# Mutating a minibinder against a 3'-5' exoribonuclease

The starting design was a 69-residue minibinder set against a 3'-5' exoribonuclease from Alphaproteobacteria.

Target sequence: MKIWFDTEFLEDGKTIKLISIGMVREDGERLYMEAPEAEYLAGSDPWLKANVLPNLRGGPHIFSRDQMAAHIQIFAGPKPEFWAYYASYDWVALCQLYGRMIDLPDGFPMFVRDLQQAIMLSGRGKPPEQTHGTHDALEDALWTRDAWTWLHDSTFGGAGILTSLTGPGFKPLSADPATTATEA

Starting binder: NDIEFGDPSPKTYIDGLSDLAKRNLKNKKQRRNILEHALFFVEYLKENGIEVDPELLKAIDQFKKKYFS

The two are predicted to dock like this:
Amino acid sequence: MKIWFDTEFLEDGKTIKLISIGMVREDGERLYMEAPEAEYLAGSDPWLKANVLPNLRGGPHIFSRDQMAAHIQIFAGPKPEFWAYYASYDWVALCQLYGRMIDLPDGFPMFVRDLQQAIMLSGRGKPPEQTHGTHDALEDALWTRDAWTWLHDSTFGGAGILTSLTGPGFKPLSADPATTATEA
Amino acid sequence: NDIEFGDPSPKTYIDGLSDLAKRNLKNKKQRRNILEHALFFVEYLKENGIEVDPELLKAIDQFKKKYFS
């Protein structure tokens, strides 16, 4: 089961403190939760206060960290495949719900799949612009699924690589005229 | 539908819990947290006047019998 997720968090240069997590399964099922301290954490930093705090949902979305861990384990199924956009801190935040990475539920992967890395390696250029719901963990997870879908769309033909660099020694990543001519 | 308990459908929750009852979970903290979360969900539904699906109660009973007998 593919799962696209995103988190909001406070980082202080030493720790990642989870504020909220949003998930979408490849069957369209969704999960959104906030940590009990979400409002406090989002209010403690000027950028988070301006950009994250207004999007918090509160109320029935607030769970203890142990409840968040249990709910994700119920939701994810036996062998989840986790995807996130710039995924390093999101993965740490998710794993810390269980303790160390070795304490992850049985069947959870020991690594995350980073969509930004997949886009960079594909050479396809920029994903669709996110035009709404930014800095809401569920809306950002839905965008991550849409960007993943864009990346894997077999009808996608445009080369979105930044090839506008004009200095000496720069070359387009997709420039193989012999290969292109053979497959046309 | 007035349920906002983390947004998954009740069916998805029930299926996930039923699958975990069929597996061999080794982590005792995870077993306890799953049961507590499921019992909390039942109480949430009751407090909001929402009928508790008998299949949820069956899934909880199966999980409890598997790991807490």

Structures and outcomes alike were computed rather than measured, with each effect judged by comparing predicted interfaces.

Two binder helices lay against the target helix running through D66 to F75. Binder Y13 and L20, from helix 1, and I34, from helix 2, gathered around target I74. Binder Q30 hydrogen-bonded to target Q73, and binder H37 to target H71. The binder's N-terminal loop followed a target strand, making hydrogen bonds to its E29 and Y32.

Each step mutated the parent, meaning the best binder so far, and was compared with it.

## 1. Y13F+H37A

Binder Y13 rested on target H71 and I74, while H37, in helix 2, touched target Q67, A70 and H71. It would seem that Y13F+H37A left predicted affinity higher, and the pair was carried forward.

F13 kept both contacts, suggesting that the tyrosine hydroxyl was dispensable. A37 still touched target H71 but lost the hydrogen bond to it, and its backbone bonded to target Q67. Neither mutation could be credited alone.

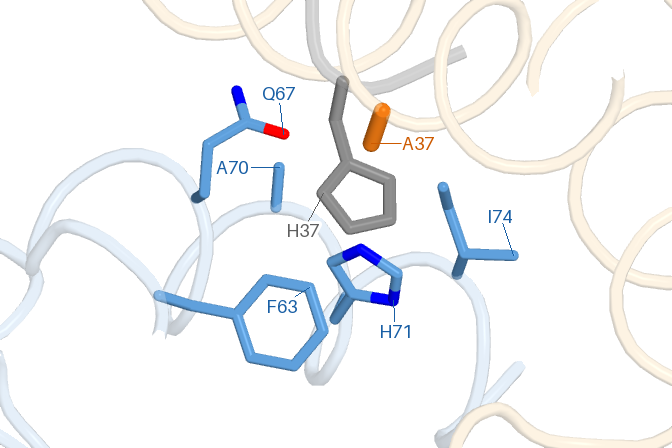
H37A beside target Q67, A70 and H71, with the old side chain gray, the new one orange and target residues blue. In every panel, a dashed line is a polar contact in that particular model; only those that persist from model to model count as bonds in the text.

## 2. L20Q

Binder L20, in helix 1, lay against target I74. The L20Q change was predicted to hurt binding badly, and the parent stayed.

The variant could not be placed reliably on the target. Glutamine is close to leucine in size but ends in a polar amide, which probably suited this hydrophobic contact poorly.

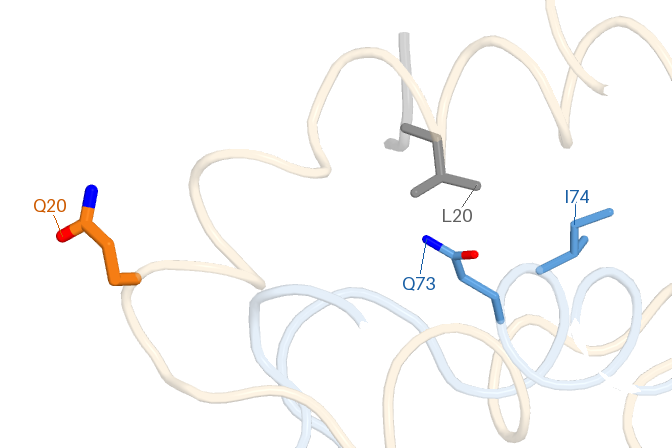
L20Q laid onto the parent's pose, near target Q73 and I74.

## 3. F13L

The ring of binder F13 covered target H71 and I74. The F13L change did not appreciably alter computed affinity and was not kept.

L13 touched only target H71, but binder L17 now reached I74. That neighbour may have compensated for the smaller side chain.

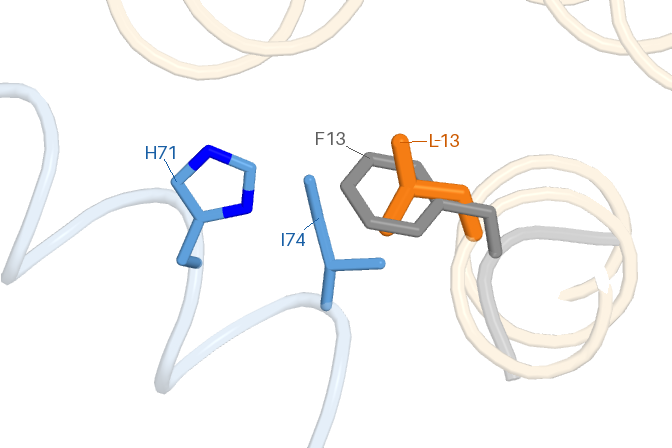
F13L with target H71 and I74.

## 4. G16V+R23N+N33F

Binder G16, in helix 1, grazed target I74. Loop residue R23 touched target P78 and bonded to the D106 backbone, while the backbone of N33, in helix 2, bonded to target Q67. G16V+R23N+N33F was expected to lower affinity sharply and was dropped.

No dependable pose emerged. Added bulk at 16 or 33, or the loss of arginine's reach, could each have been responsible.

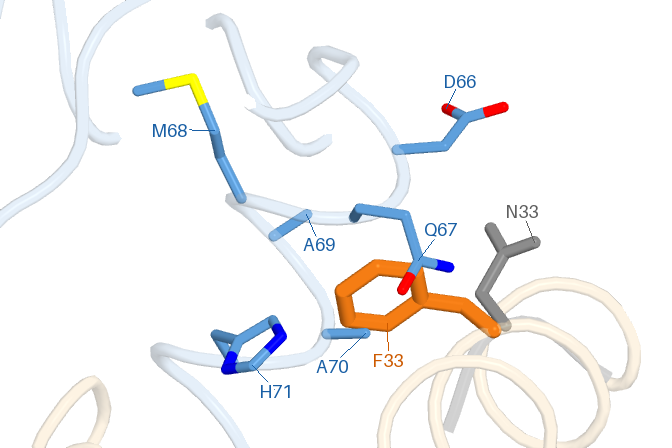
N33F overlaid on the parent's pose, alongside target D66 through H71.

## 5. N1S+D19E+I34P

Binder N1 had no lasting target contact, D19 in helix 1 touched target P78, and I34 sat on target A70, Q73 and I74. It would seem that N1S+D19E+I34P left modelled affinity far lower, so the parent stood.

The variant's placement was uncertain. I34P was the likeliest culprit, though not isolated: proline lacks the backbone NH that a helix needs, and here it replaced a central hydrophobic side chain.

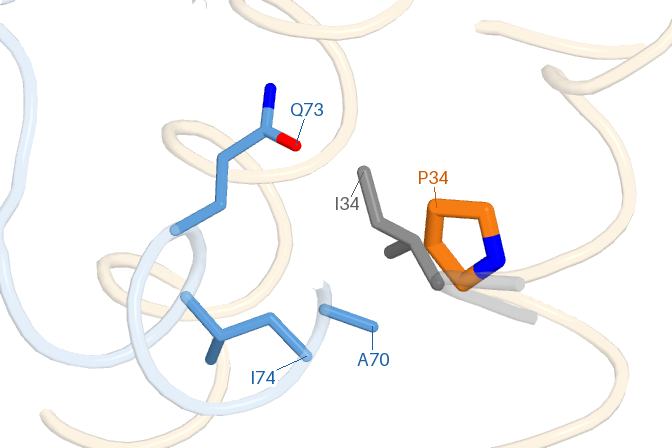
I34P on the parent's pose, facing target A70, Q73 and I74.

## 6. Q30N

Binder Q30, early in helix 2, hydrogen-bonded to target Q73. The Q30N change greatly hurt predicted binding and was discarded.

N30 held no steady contact, and binder I34 also lost touch with target Q73. Asparagine carries the same amide on a chain one carbon shorter, so reach appeared to matter as much as chemistry.

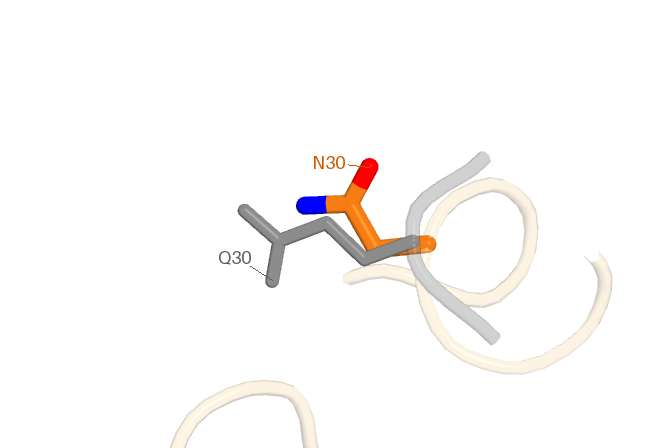
Q30N with the parent laid onto the new pose and no target residue near enough to draw.

## 7. L25I

Binder L25, in the loop between the helices, only brushed target Q73. The L25I change left modelled affinity about the same and was not adopted.

I25 made equally light contact. A position so marginal to the interface probably had little preference between these isomers.

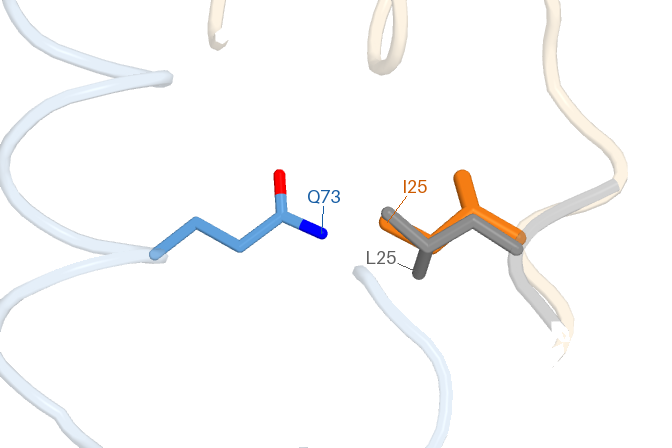
L25I next to target Q73.

## 8. T12D

Binder T12, in helix 1, leaned on target E29. T12D was expected to lower affinity for the target, and threonine stayed.

D12 formed a salt bridge with target R25 but also brought its negative charge close to target E29. Repulsion, with the cost of stripping water from a carboxylate, plausibly outweighed the new attraction.

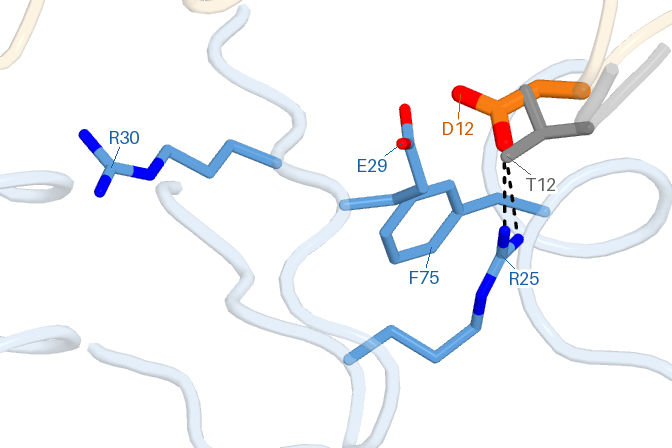
T12D among target R25, E29, R30 and F75.

## 9. F5W

In the parent, F5 of the N-terminal loop rested against target R57 and L138. It would seem that F5W left predicted affinity where it was, and the parent was retained.

W5 kept only the contact with target R57. The larger ring apparently found no extra surface to use.

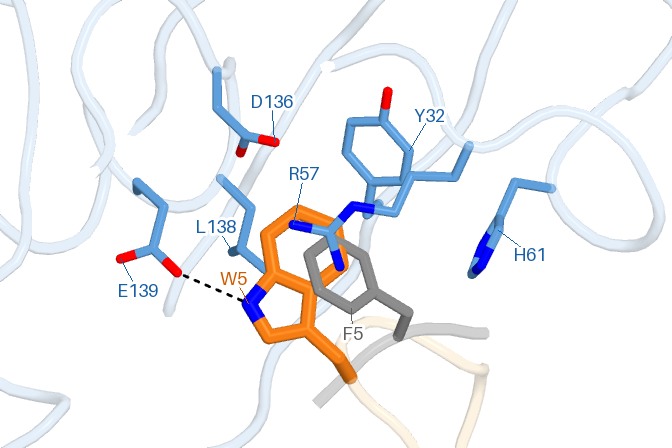
F5W near target Y32, R57, H61 and L138.

## 10. S9G+L20R

Binder S9, in the same loop, hydrogen-bonded to target E29, and L20 met target I74. The S9G+L20R change severely hurt computed binding and was rejected.

No trustworthy pose resulted. Glycine removed a bonding hydroxyl, and arginine put a charge at a hydrophobic contact. Step 2 cast suspicion on L20R, without clearing S9G.

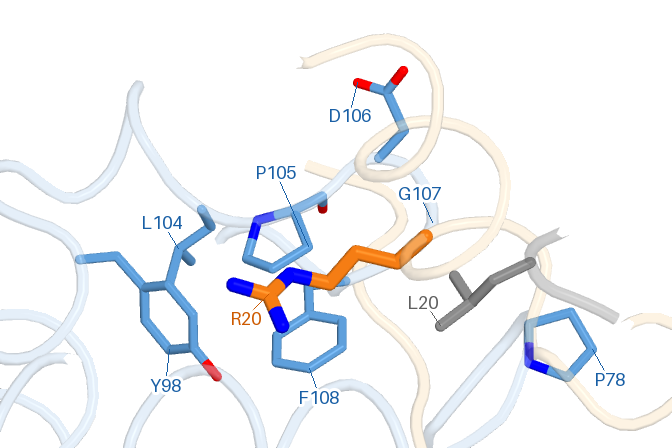
L20R superimposed on the parent's pose, near target P78, Y98 and L104 through F108.

## 11. P8T

Binder P8, also in the N-terminal loop, sat against target L31. The P8T change increased the binder's predicted affinity, and this variant became the parent.

T8 itself only skimmed target R30 and L31. Nearby, however, binder E4 gained contact with target P60 and a backbone hydrogen bond to H61, while binder F5 reached target F63. Removing proline's rigid ring may have let the loop settle more favorably.

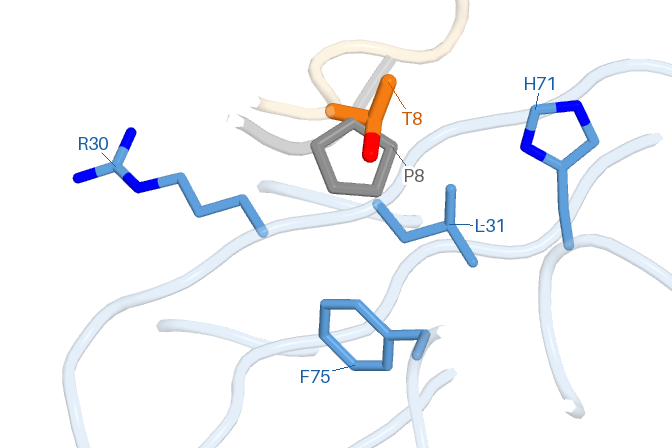
P8T with target R30, L31, H71 and F75.

## 12. G16A+D19E+L20I

Along binder helix 1, G16 grazed target I74, D19 touched target P78, and L20 pressed on target I74. G16A+D19E+L20I was expected to lower affinity greatly and was set aside.

A16 now packed against target I74 and E19 kept target P78, but I20 had no steady contact, and the binder's N-terminal loop lost contacts with target P60 and H61. Isoleucine branches closer to the backbone than leucine, so shape at 20 may have mattered, although the other mutations could have contributed.

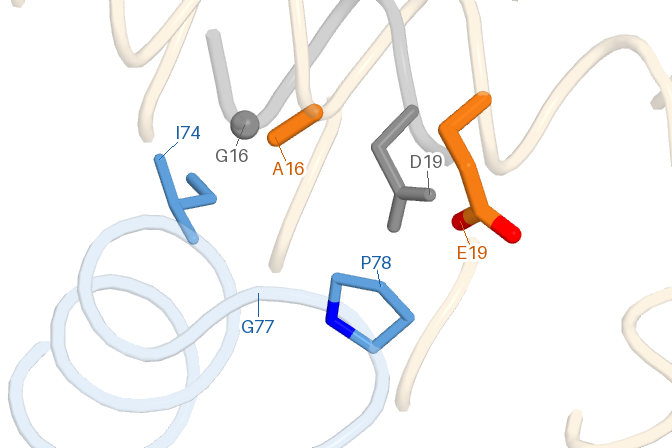
D19E and G16A beside target I74, G77 and P78.

## 13. T12L+L20T

Binder T12 now hydrogen-bonded to target E29 and touched F75, while L20 remained on target I74. It would seem that T12L+L20T left computed affinity much lower, and neither was kept.

The complex could not be modelled with confidence. Leucine at 12 had no hydroxyl to offer, and threonine at 20 was smaller and more polar than leucine. Either might explain the loss.

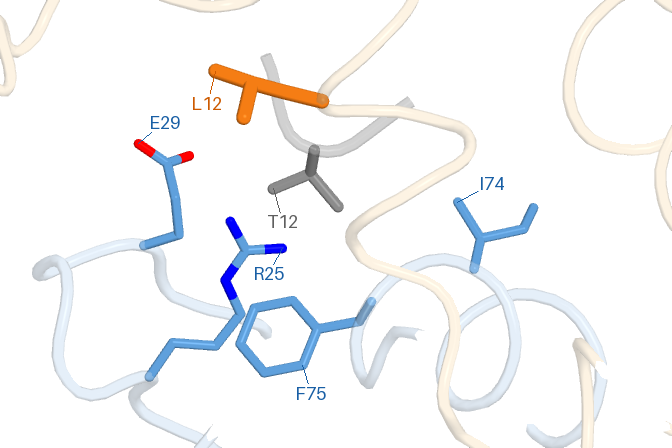
T12L placed on the parent's pose, among target R25, E29, I74 and F75.

## 14. E4K+A37H+Y44W

Binder E4 touched target P60 and made a backbone hydrogen bond to H61. In helix 2, the A37 backbone bonded to target Q67, and Y44 touched target P60. The E4K+A37H+Y44W change was predicted to help binding, and all three entered the parent.

The restored H37 packed against target F63, Q67, A70 and H71 and hydrogen-bonded to H71. Binder T8 gained hydrogen bonds to target H71 and the R30 backbone. Neither K4 nor W44 held a steady contact, which made histidine the likeliest contributor, though indirect effects remained possible. Step 1 may therefore have gained despite H37A.

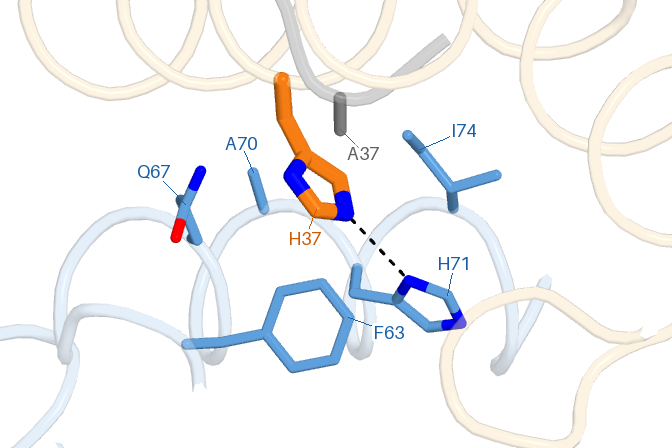
A37H facing target F63, Q67, A70, H71 and I74.

## 15. R23F

Binder R23, between the helices, lay on target P78. The R23F change did not noticeably alter expected affinity, so arginine remained.

F23 touched target P78, D106 and G107, and binder K26 also engaged D106. These added contacts did not explain the flat result.

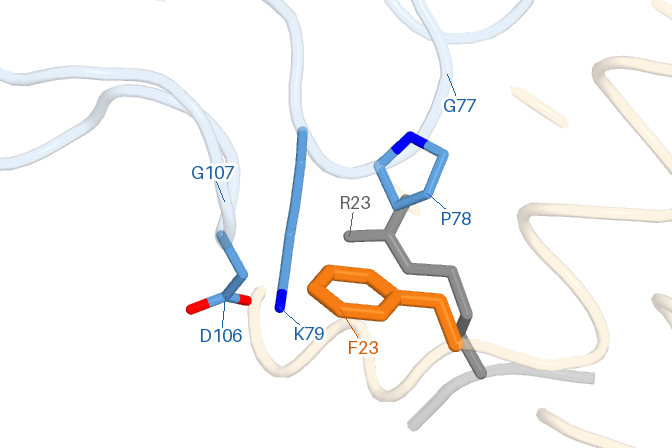
R23F near target P78, D106 and G107.

## 16. F5M+D7N+K26R

In the binder's loops, F5 touched target F63 and H71, with a backbone hydrogen bond to the latter. D7 rested on target L31 and Y32, and K26 just reached target D106. F5M+D7N+K26R was expected to leave affinity intact and was not carried forward.

M5 kept only target F63, N7 kept both partners, and R26 formed a salt bridge with target D106. Small gains and losses may have cancelled.

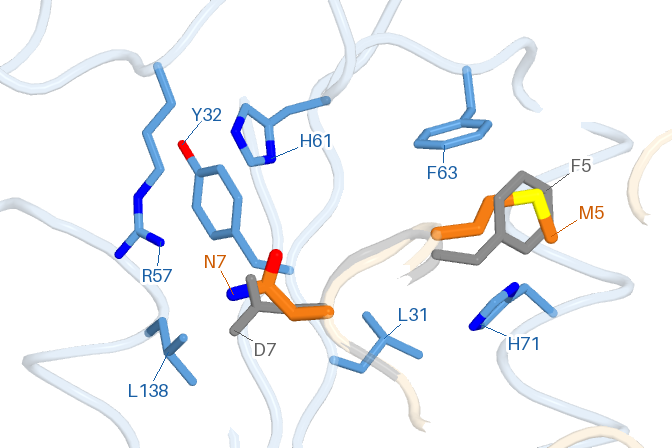
D7N and F5M with target L31, Y32, F63 and H71.

## 17. L17R+K29N+I34P

Binder L17, in helix 1, lightly touched target I74. In helix 2, K29 brushed target D66, and I34 covered target A70, Q73 and I74. It would seem that L17R+K29N+I34P left predicted affinity far lower, and the parent stayed.

As in step 5, a variant containing I34P had no reliable pose. A disrupted helix was again plausible, although arginine near target I74 could also have been costly.

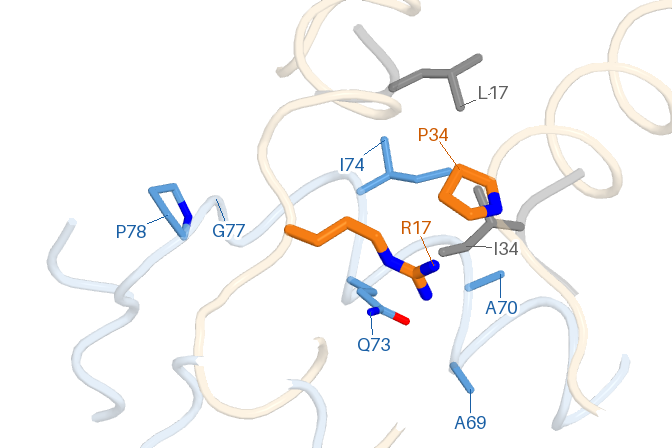
L17R and I34P laid onto the parent's pose, near target A70, Q73, I74 and P78.

## The best design and what the target wants

The best design came from step 14 and was predicted to bind far better than the start. It carried E4K+P8T+Y13F+Y44W, with position 37 back at histidine.

Final binder: NDIKFGDTSPKTFIDGLSDLAKRNLKNKKQRRNILEHALFFVEWLKENGIEVDPELLKAIDQFKKKYFS

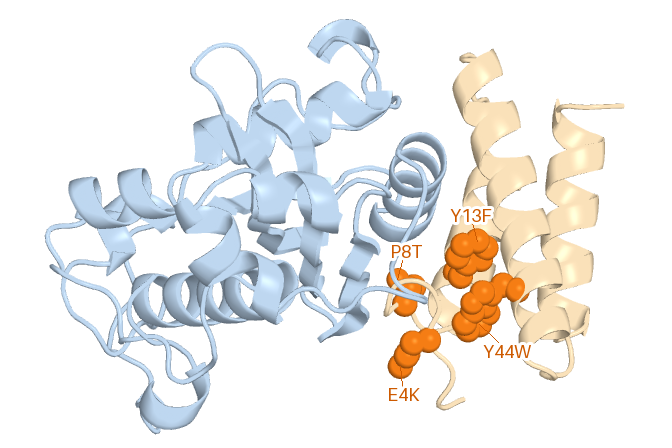
The whole final complex, with the target pale blue, the binder pale orange and side chains that differ from the start as orange spheres.

The predictions favored a hydrophobic cluster around target I74, built from binder positions 13, 20 and 34. Position 13 accepted phenylalanine or leucine, whereas every variant that replaced L20 fared far worse, although only glutamine was tried alone. Beside this cluster, they favored glutamine at 30, long enough to reach target Q73, and, less certainly, histidine at 37 against target H71.

Along the target strand, they favored threonine over proline at binder position 8, and the best design kept small hydroxyl side chains at 9 and 12 for target E29. Binder loop positions 5, 7, 23, 25 and 26 tolerated the substitutions tried, without benefit.

The predictions argued against a polar side chain at binder position 20, a shorter one at 30, a negative charge at 12 beside target E29, and probably proline at 34 within helix 2.